Interviewer: This site, on a recombinase family protein from Actinokineospora, mixes hydrophobic side chains with charged ones and exposed backbone. How does a binder cover the greasy parts while satisfying the polar groups beside them?

The target sequence is: MATPVVYGYIRTATEDPAGVLEYRAAIEVLCAREGWELGAVFQDVGSPLDAEGRPGFRGLLDAAAMPRTTAVVLVDSTHLSPRPAMQAELAARICRTGAAVTVVHGAVPEPDHRHETHGGPGVQ

The starting design, an 81-residue minibinder, is: MSEKILDEIVDEIIMEFGLPDSYKTRTLLQNMVLTLAVFLREGETPEEVLKRYRSPDDIPEEVKKRVLEKVREYLRRAAAA

Co-folded model of the target and the binder:
Amino acid sequence: MATPVVYGYIRTATEDPAGVLEYRAAIEVLCAREGWELGAVFQDVGSPLDAEGRPGFRGLLDAAAMPRTTAVVLVDSTHLSPRPAMQAELAARICRTGAAVTVVHGAVPEPDHRHETHGGPGVQ
Amino acid sequence: MSEKILDEIVDEIIMEFGLPDSYKTRTLLQNMVLTLAVFLREGETPEEVLKRYRSPDDIPEEVKKRVLEKVREYLRRAAAA
């Protein structure tokens, strides 16, 4: 039986080594408290808001797609984006891998599935 | 993988291949190291990992192979401890 694993993700708009350390520690504390195995923390430091080349987020999606991954952990939803619509889109991308989205602080970002038509019959 | 070990691997790769020591390059390498480690921990063979993982445009394929070697060495040592 495979042991569940979670992965963290950090994004900062500017290089901020001290901030990254704090964010990583917050994720580690939550995982330790919950008894979750934290496999890695991916990061995009100094990343533009609409970064197409978010190599950390790409690695996160690769990790989240693994069979035993249960969740992605963010410090808060702004680490996906400061823009709520983008937060929802990126949360949807994570959820499509099969992983849940969890945060250390604040509200869990709601995935935006509205680009999919409501013509889909009852989804279980 | 600790942040210290991650930084050591990235430092060594930058030095061995003469890569730019820039935020962009470090970010690409850091995320490569972490992703390769995930695939290996999940049971993929080195050959499977090399096929699945695509190098970023600015990172030569030989760098990927060297990073994989370093990650395998780290994981082997971690398992023996």

Designer: Mainly with its second helix, which lies across the target's strands and neighbouring helices. All structures and outcomes here are computed, not measured. Each step edits the binder and is compared with the current lead, initially the starting design.

Interviewer: Is predicted binding weaker or stronger with alanine in place of Val38, on that second helix?

Designer: Weaker. Alanine still touches the target's Tyr7 and Ala63, but probably fills the space less well. The binder's Asn31 gains contact with the target's Phe42, while its Glu42 loses a salt bridge to the target's Arg68.

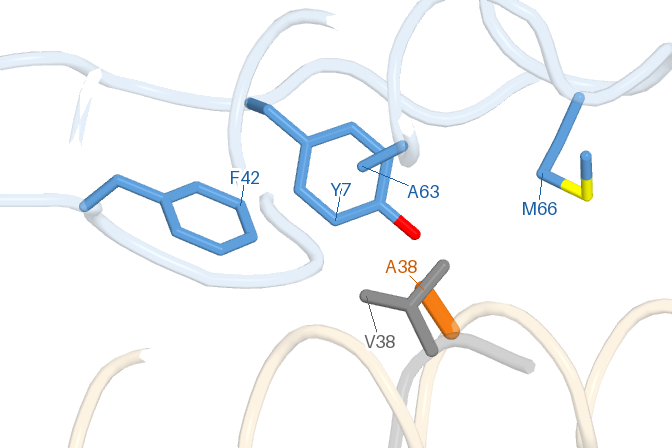
Alanine in place of Val38 near the target's Tyr7, Phe42, Ala63 and Met66, with the old side chain gray, the new one orange and target residues blue. Each close-up shows one of several predicted models, with close polar atoms joined by dashes; the text goes by what most predictions agree on, which may be fewer bonds.

Interviewer: With aspartate in place of Asn31, is modelled binding tightened or loosened?

Designer: Greatly loosened, by the look of it, and no reliable pose emerges. Asn31 hydrogen-bonds to the backbone of the target's Gln43 and rests against its Pro55 and Gly56. Aspartate has no side-chain hydrogen to donate and is costly to bury, which may explain the result.

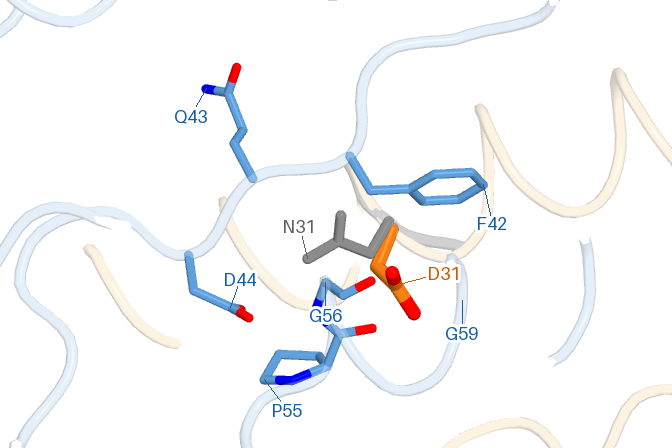
Aspartate in place of Asn31, laid onto the earlier pose near the target's Phe42, Gln43, Pro55 and Gly56.

Interviewer: Tell me plainly whether glycine in place of Leu34 helps or harms predicted binding.

Designer: It harms it badly. Leucine lies against the target's Phe42, whereas glycine only grazes that ring and Ala40. The binder's Val38 picks up the target's Met66, but the salt bridge to the target's Arg68 goes. Glycine likely sacrifices both hydrophobic cover and helix stability.

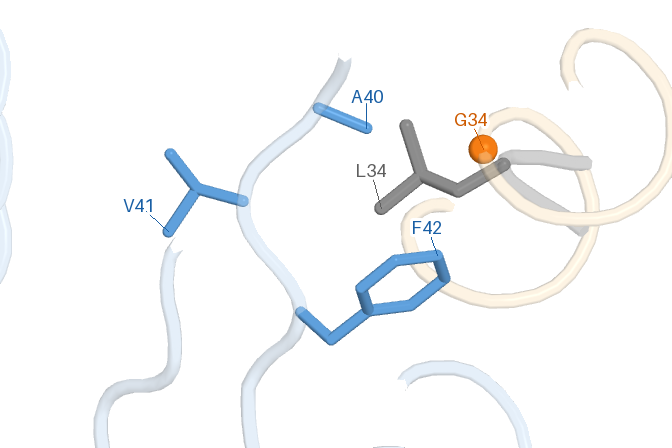
Glycine in place of Leu34 beside the target's Ala40, Val41 and Phe42.

Interviewer: Would you expect methionine in place of Glu42 to destabilise the complex?

Designer: Yes, it is likely much destabilised. Methionine keeps glutamate's contact with the target's Met66 but loses both packing and charge pairing with its Arg68. That suggests the negative charge matters here.

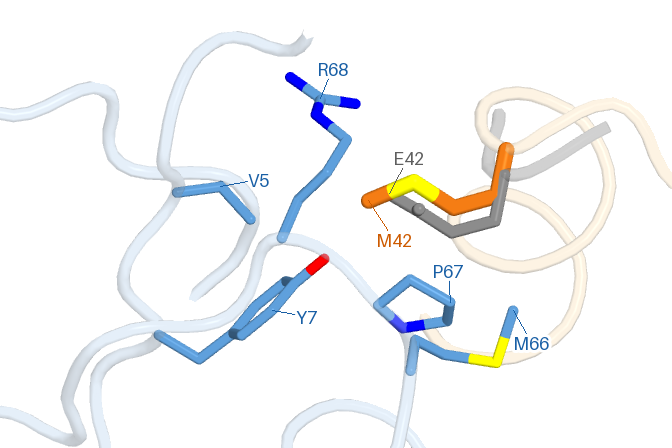
Methionine in place of Glu42 near the target's Tyr7, Met66 and Arg68.

Interviewer: Take glutamine in place of Tyr23, tryptophan in place of Leu28 and histidine in place of Val38. Weaker or stronger?

Designer: Far weaker in the prediction, with no trustworthy pose. In the current lead, Tyr23 covers the target's Glu15 and Val45, Leu28 its Pro55, and Val38 its Tyr7 and Ala63. Added bulk or polarity could upset those fits, but no edit can be singled out.

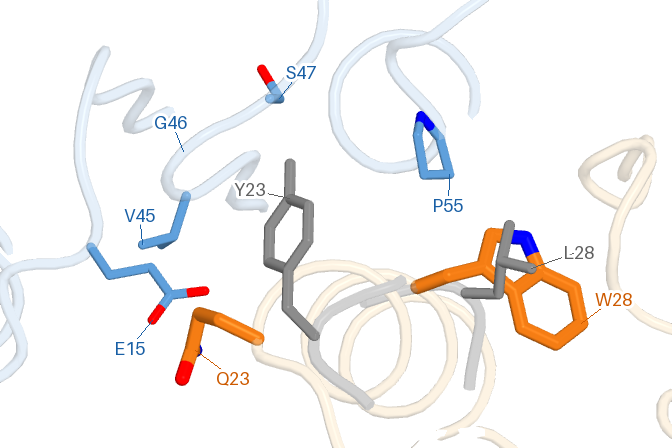
Glutamine in place of Tyr23 and tryptophan in place of Leu28, near the target's Glu15, Val45 and Pro55.

Interviewer: On the first helix, does methionine in place of Glu3 tighten or loosen binding?

Designer: Seemingly neither, as computed. Glutamate only brushes the target's Leu21 and Arg24. Methionine settles against that arginine, but the contact apparently adds little.

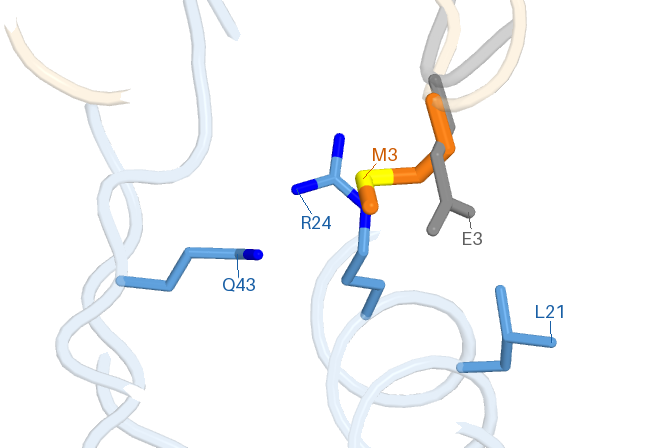
Methionine in place of Glu3 near the target's Leu21, Arg24 and Gln43.

Interviewer: Do arginine in place of Leu28, glycine in place of Leu34 and leucine in place of Thr35 together help or harm?

Designer: They harm predicted binding. Arginine gives up the target's Pro55, glycine again hardly reaches its Phe42, and the bridge to its Arg68 disappears. However, Leu35 presses against the target's Phe42, Gly59 and Asp62, which threonine only skims, and the binder's Gln30 gains a hydrogen bond to the target's Gln43. These gains might explain why the loss is milder than with glycine alone.

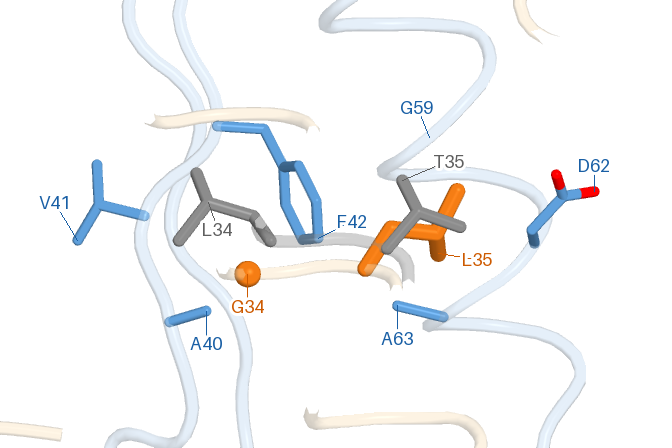
Leucine in place of Thr35 and glycine in place of Leu34, near the target's Ala40, Phe42, Gly59 and Asp62.

Interviewer: Would you expect asparagine in place of Ser55, in a binder loop, to destabilise the complex?

Designer: No, stability likely stays about the same. Neither small polar residue makes lasting contact with the target.

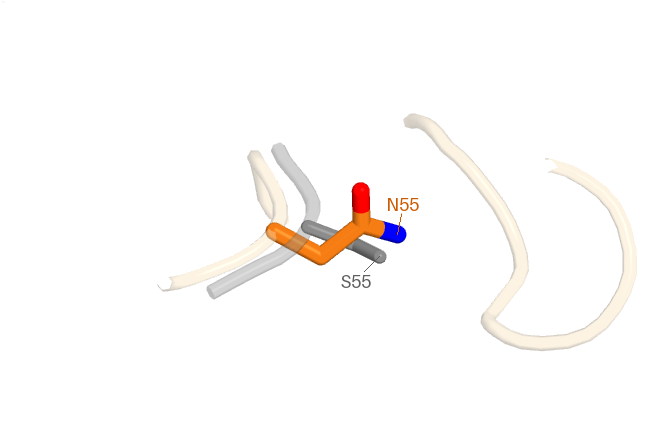
Asparagine in place of Ser55, with no target residue close enough to draw.

Interviewer: Back on the second helix, weaker or stronger with tryptophan in place of Phe39?

Designer: Much stronger, the prediction says, and this becomes the current lead. Both rings lie on the target's Asp62 and Met66, so the larger indole plausibly covers the same patch more fully. The binder's Tyr23 also gains a hydrogen bond to the target's Gln43. The gain comes despite the binder's Arg54 approaching the target's like-charged Arg58.

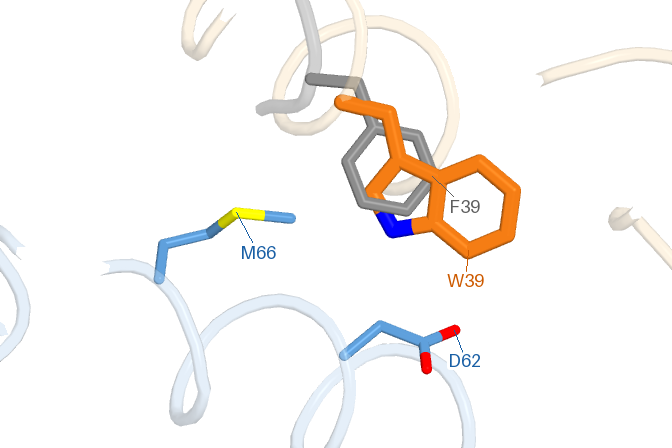
Tryptophan in place of Phe39 beside the target's Asp62 and Met66.

Interviewer: With leucine in place of Glu3, valine in place of Thr27 and lysine in place of Arg41, is binding tightened or loosened?

Designer: Tightened in the model, so all three edits join Trp39 in the current lead. Leu3 packs against the target's Arg24, replacing a salt bridge that glutamate makes in the preceding lead. Val27 keeps threonine's contact with the target's Gln43, whose hydrogen bond passes from the binder's Tyr23 to its Gln30. Arg41 only grazes the target's Arg68, whereas lysine pairs with its Glu37. That pairing is chemically attractive, but the credit belongs to the set.

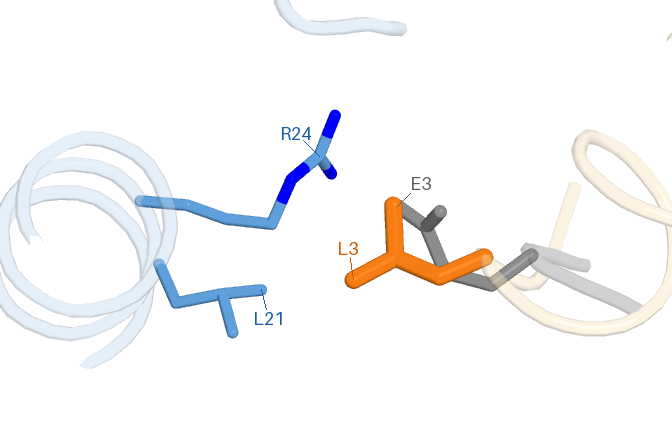
Leucine in place of Glu3 near the target's Leu21 and Arg24.

Interviewer: Plainly, does isoleucine in place of Lys24 help or harm?

Designer: It does large harm to predicted binding. Lysine scarcely reaches the target's Glu15, while isoleucine packs against both Glu15 and Val45. Putting a hydrophobic group where a positive charge neighbours that acid may be costly. The binder's Trp39 also loses the target's Met66, and Tyr23 takes back Gln30's hydrogen bond.

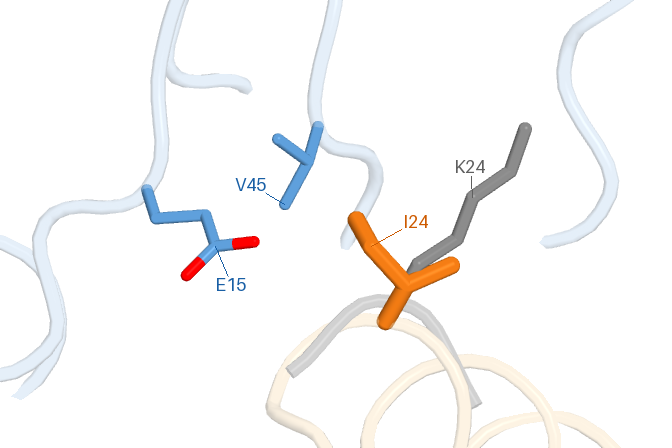
Isoleucine in place of Lys24 beside the target's Glu15 and Val45.

Interviewer: Would you expect arginine in place of Lys24, valine in place of Leu28 and glutamine in place of Asn31 to destabilise the complex?

Designer: No, stability is likely about unchanged, and the current lead stays. The new arginine forms a salt bridge with the target's Glu15 and a hydrogen bond to its Val45 backbone. Valine keeps the target's Pro55, and glutamine preserves the bond to its Gln43 backbone while touching more of the surroundings. Meanwhile, the binder's Gln30 loses its hydrogen bond and Leu34 loses the target's Ala40, so gains and losses may cancel.

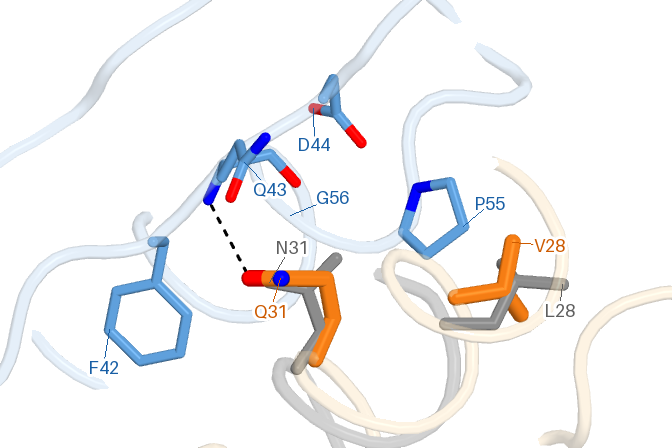
Glutamine in place of Asn31 and valine in place of Leu28, near the target's Phe42, Gln43, Pro55 and Gly56.

Interviewer: Weaker or stronger with serine in place of Pro60, in a binder loop?

Designer: Weaker, as modelled. Neither residue stays in touch with the target, so contacts don't explain it. Proline's rigidity may help hold the binder's shape.

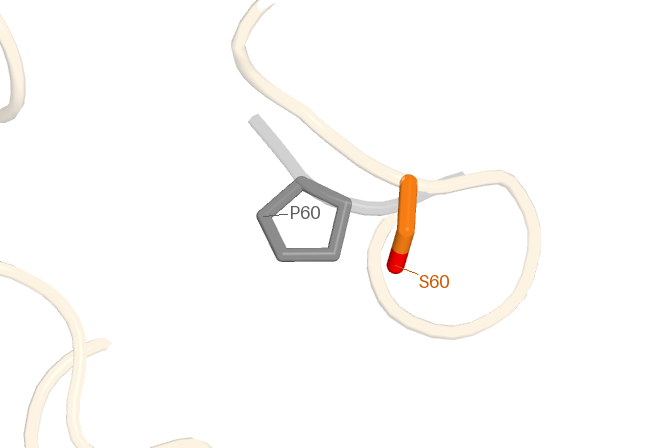
Serine in place of Pro60, with no target residue within drawing range.

Interviewer: With arginine in place of Glu8, is predicted binding tightened or loosened?

Designer: Apparently neither. This first-helix position has no persistent target contact with either charge, which probably makes the reversal tolerable.

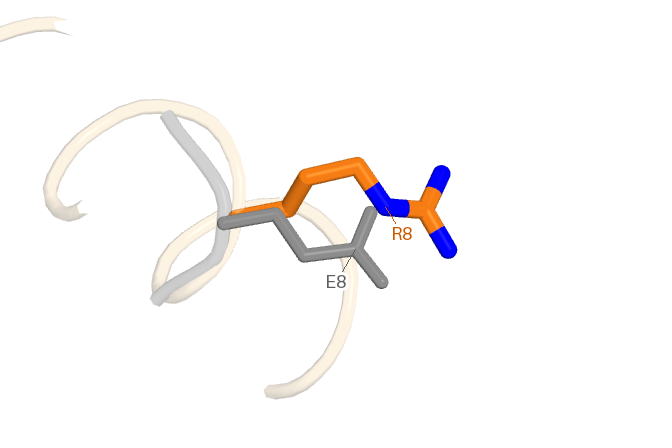
Arginine in place of Glu8, with no target residue near enough to show.

Interviewer: Do phenylalanine in place of Leu28, alanine in place of Val38 and asparagine in place of Glu42 help or harm?

Designer: They harm predicted binding severely. Phenylalanine keeps the target's Pro55, but alanine leaves its Tyr7 and Ala63 for Met66, a contact the binder's Trp39 loses. Asparagine cannot maintain the salt bridge to the target's Arg68. This echoes the single edits at binder positions 38 and 42, though each edit's share is unknown.

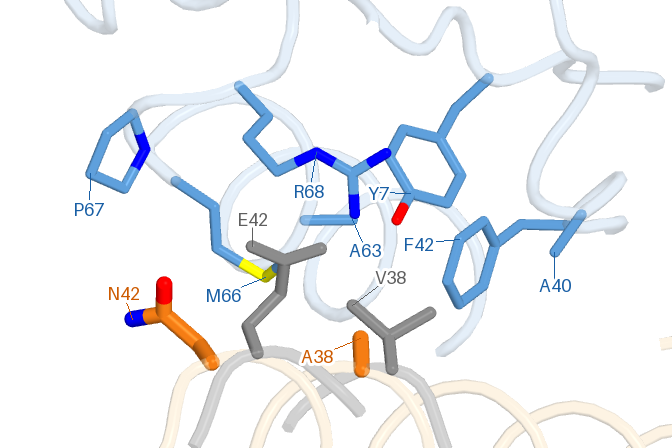
Alanine in place of Val38 and asparagine in place of Glu42, near the target's Tyr7, Ala63, Met66 and Arg68.

Interviewer: Would you expect methionine in place of Arg54 to destabilise the complex?

Designer: Yes, likely by a lot. This loop arginine only skims the target's Arg58, and methionine makes no stable contact, so local contacts offer little explanation. The effect may be indirect: the binder's Glu42 loses its bridge to the target's Arg68, and Gln30's hydrogen bond again passes to Tyr23.

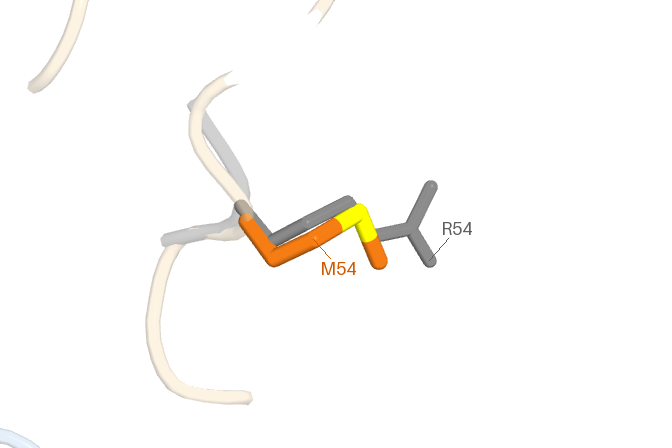
Methionine in place of Arg54, with no target residue close enough to appear.

Interviewer: Weaker or stronger with phenylalanine in place of Tyr23, isoleucine in place of Val38 and glutamine in place of Arg52?

Designer: Predicted to be much weaker. Phenylalanine keeps the target's Glu15, Pro17 and Val45 and adds Asp16, but lacks tyrosine's hydroxyl. Isoleucine keeps the target's Tyr7 and trades its Ala63 for Phe42 and Met66. On the third helix, glutamine loses arginine's faint contact with the target's Asp62 and Met66. Any of these could contribute.

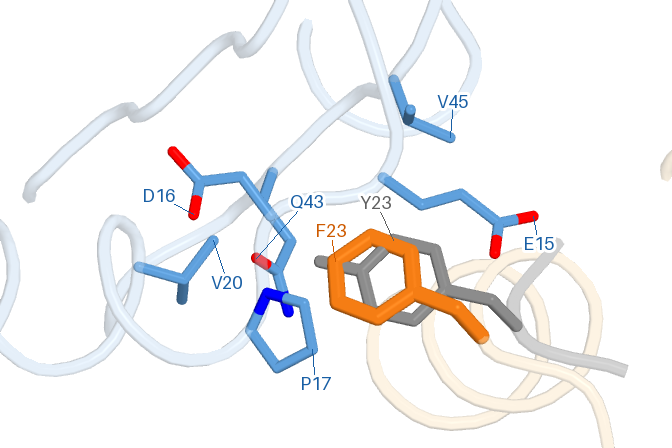
Phenylalanine in place of Tyr23 near the target's Glu15, Asp16, Pro17 and Val45.

Interviewer: Which design comes out best overall?

Designer: The one carrying Leu3, Val27, Trp39 and Lys41. It is predicted to bind far better than the start, with a confidently modelled interface.

Its sequence is: MSLKILDEIVDEIIMEFGLPDSYKTRVLLQNMVLTLAVWLKEGETPEEVLKRYRSPDDIPEEVKKRVLEKVREYLRRAAAA

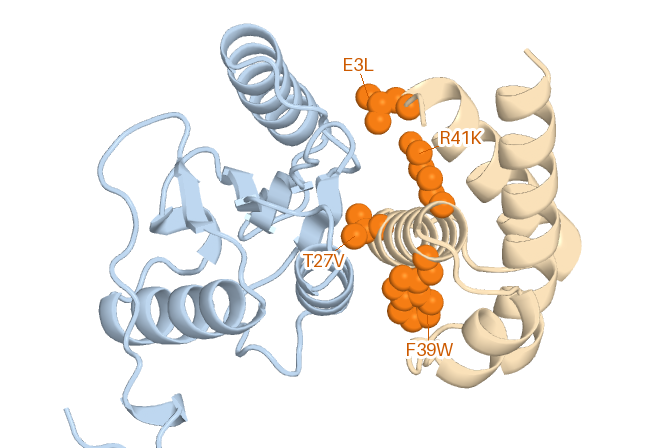
The whole final complex, with the target pale blue, the binder pale orange and side chains that differ from the start as orange spheres.

Interviewer: So what does this target want from a binder?

Designer: The predictions favor a helix with hydrophobic packing secured by polar partners. That means Leu34 on the target's Phe42, Val38 on its Tyr7 and Ala63, and especially the broad Trp39 ring over its Asp62 and Met66. They favor a neutral amide at binder position 31 for the target's Gln43 backbone, glutamate at 42 for its Arg68, and a positive side chain at 24 near its Glu15.

With less direct evidence, they support Tyr23 over the target's Val45, Leu28 on its Pro55, Gln30 bonded to its Gln43, and the combination of Leu3, Val27 and Lys41.

They disfavor shrinking binder positions 34 or 38, putting an acid at 31, or removing the charge at 24 or 42. They also favor keeping the binder's Arg54 and Pro60, which appear to matter despite little or no target contact.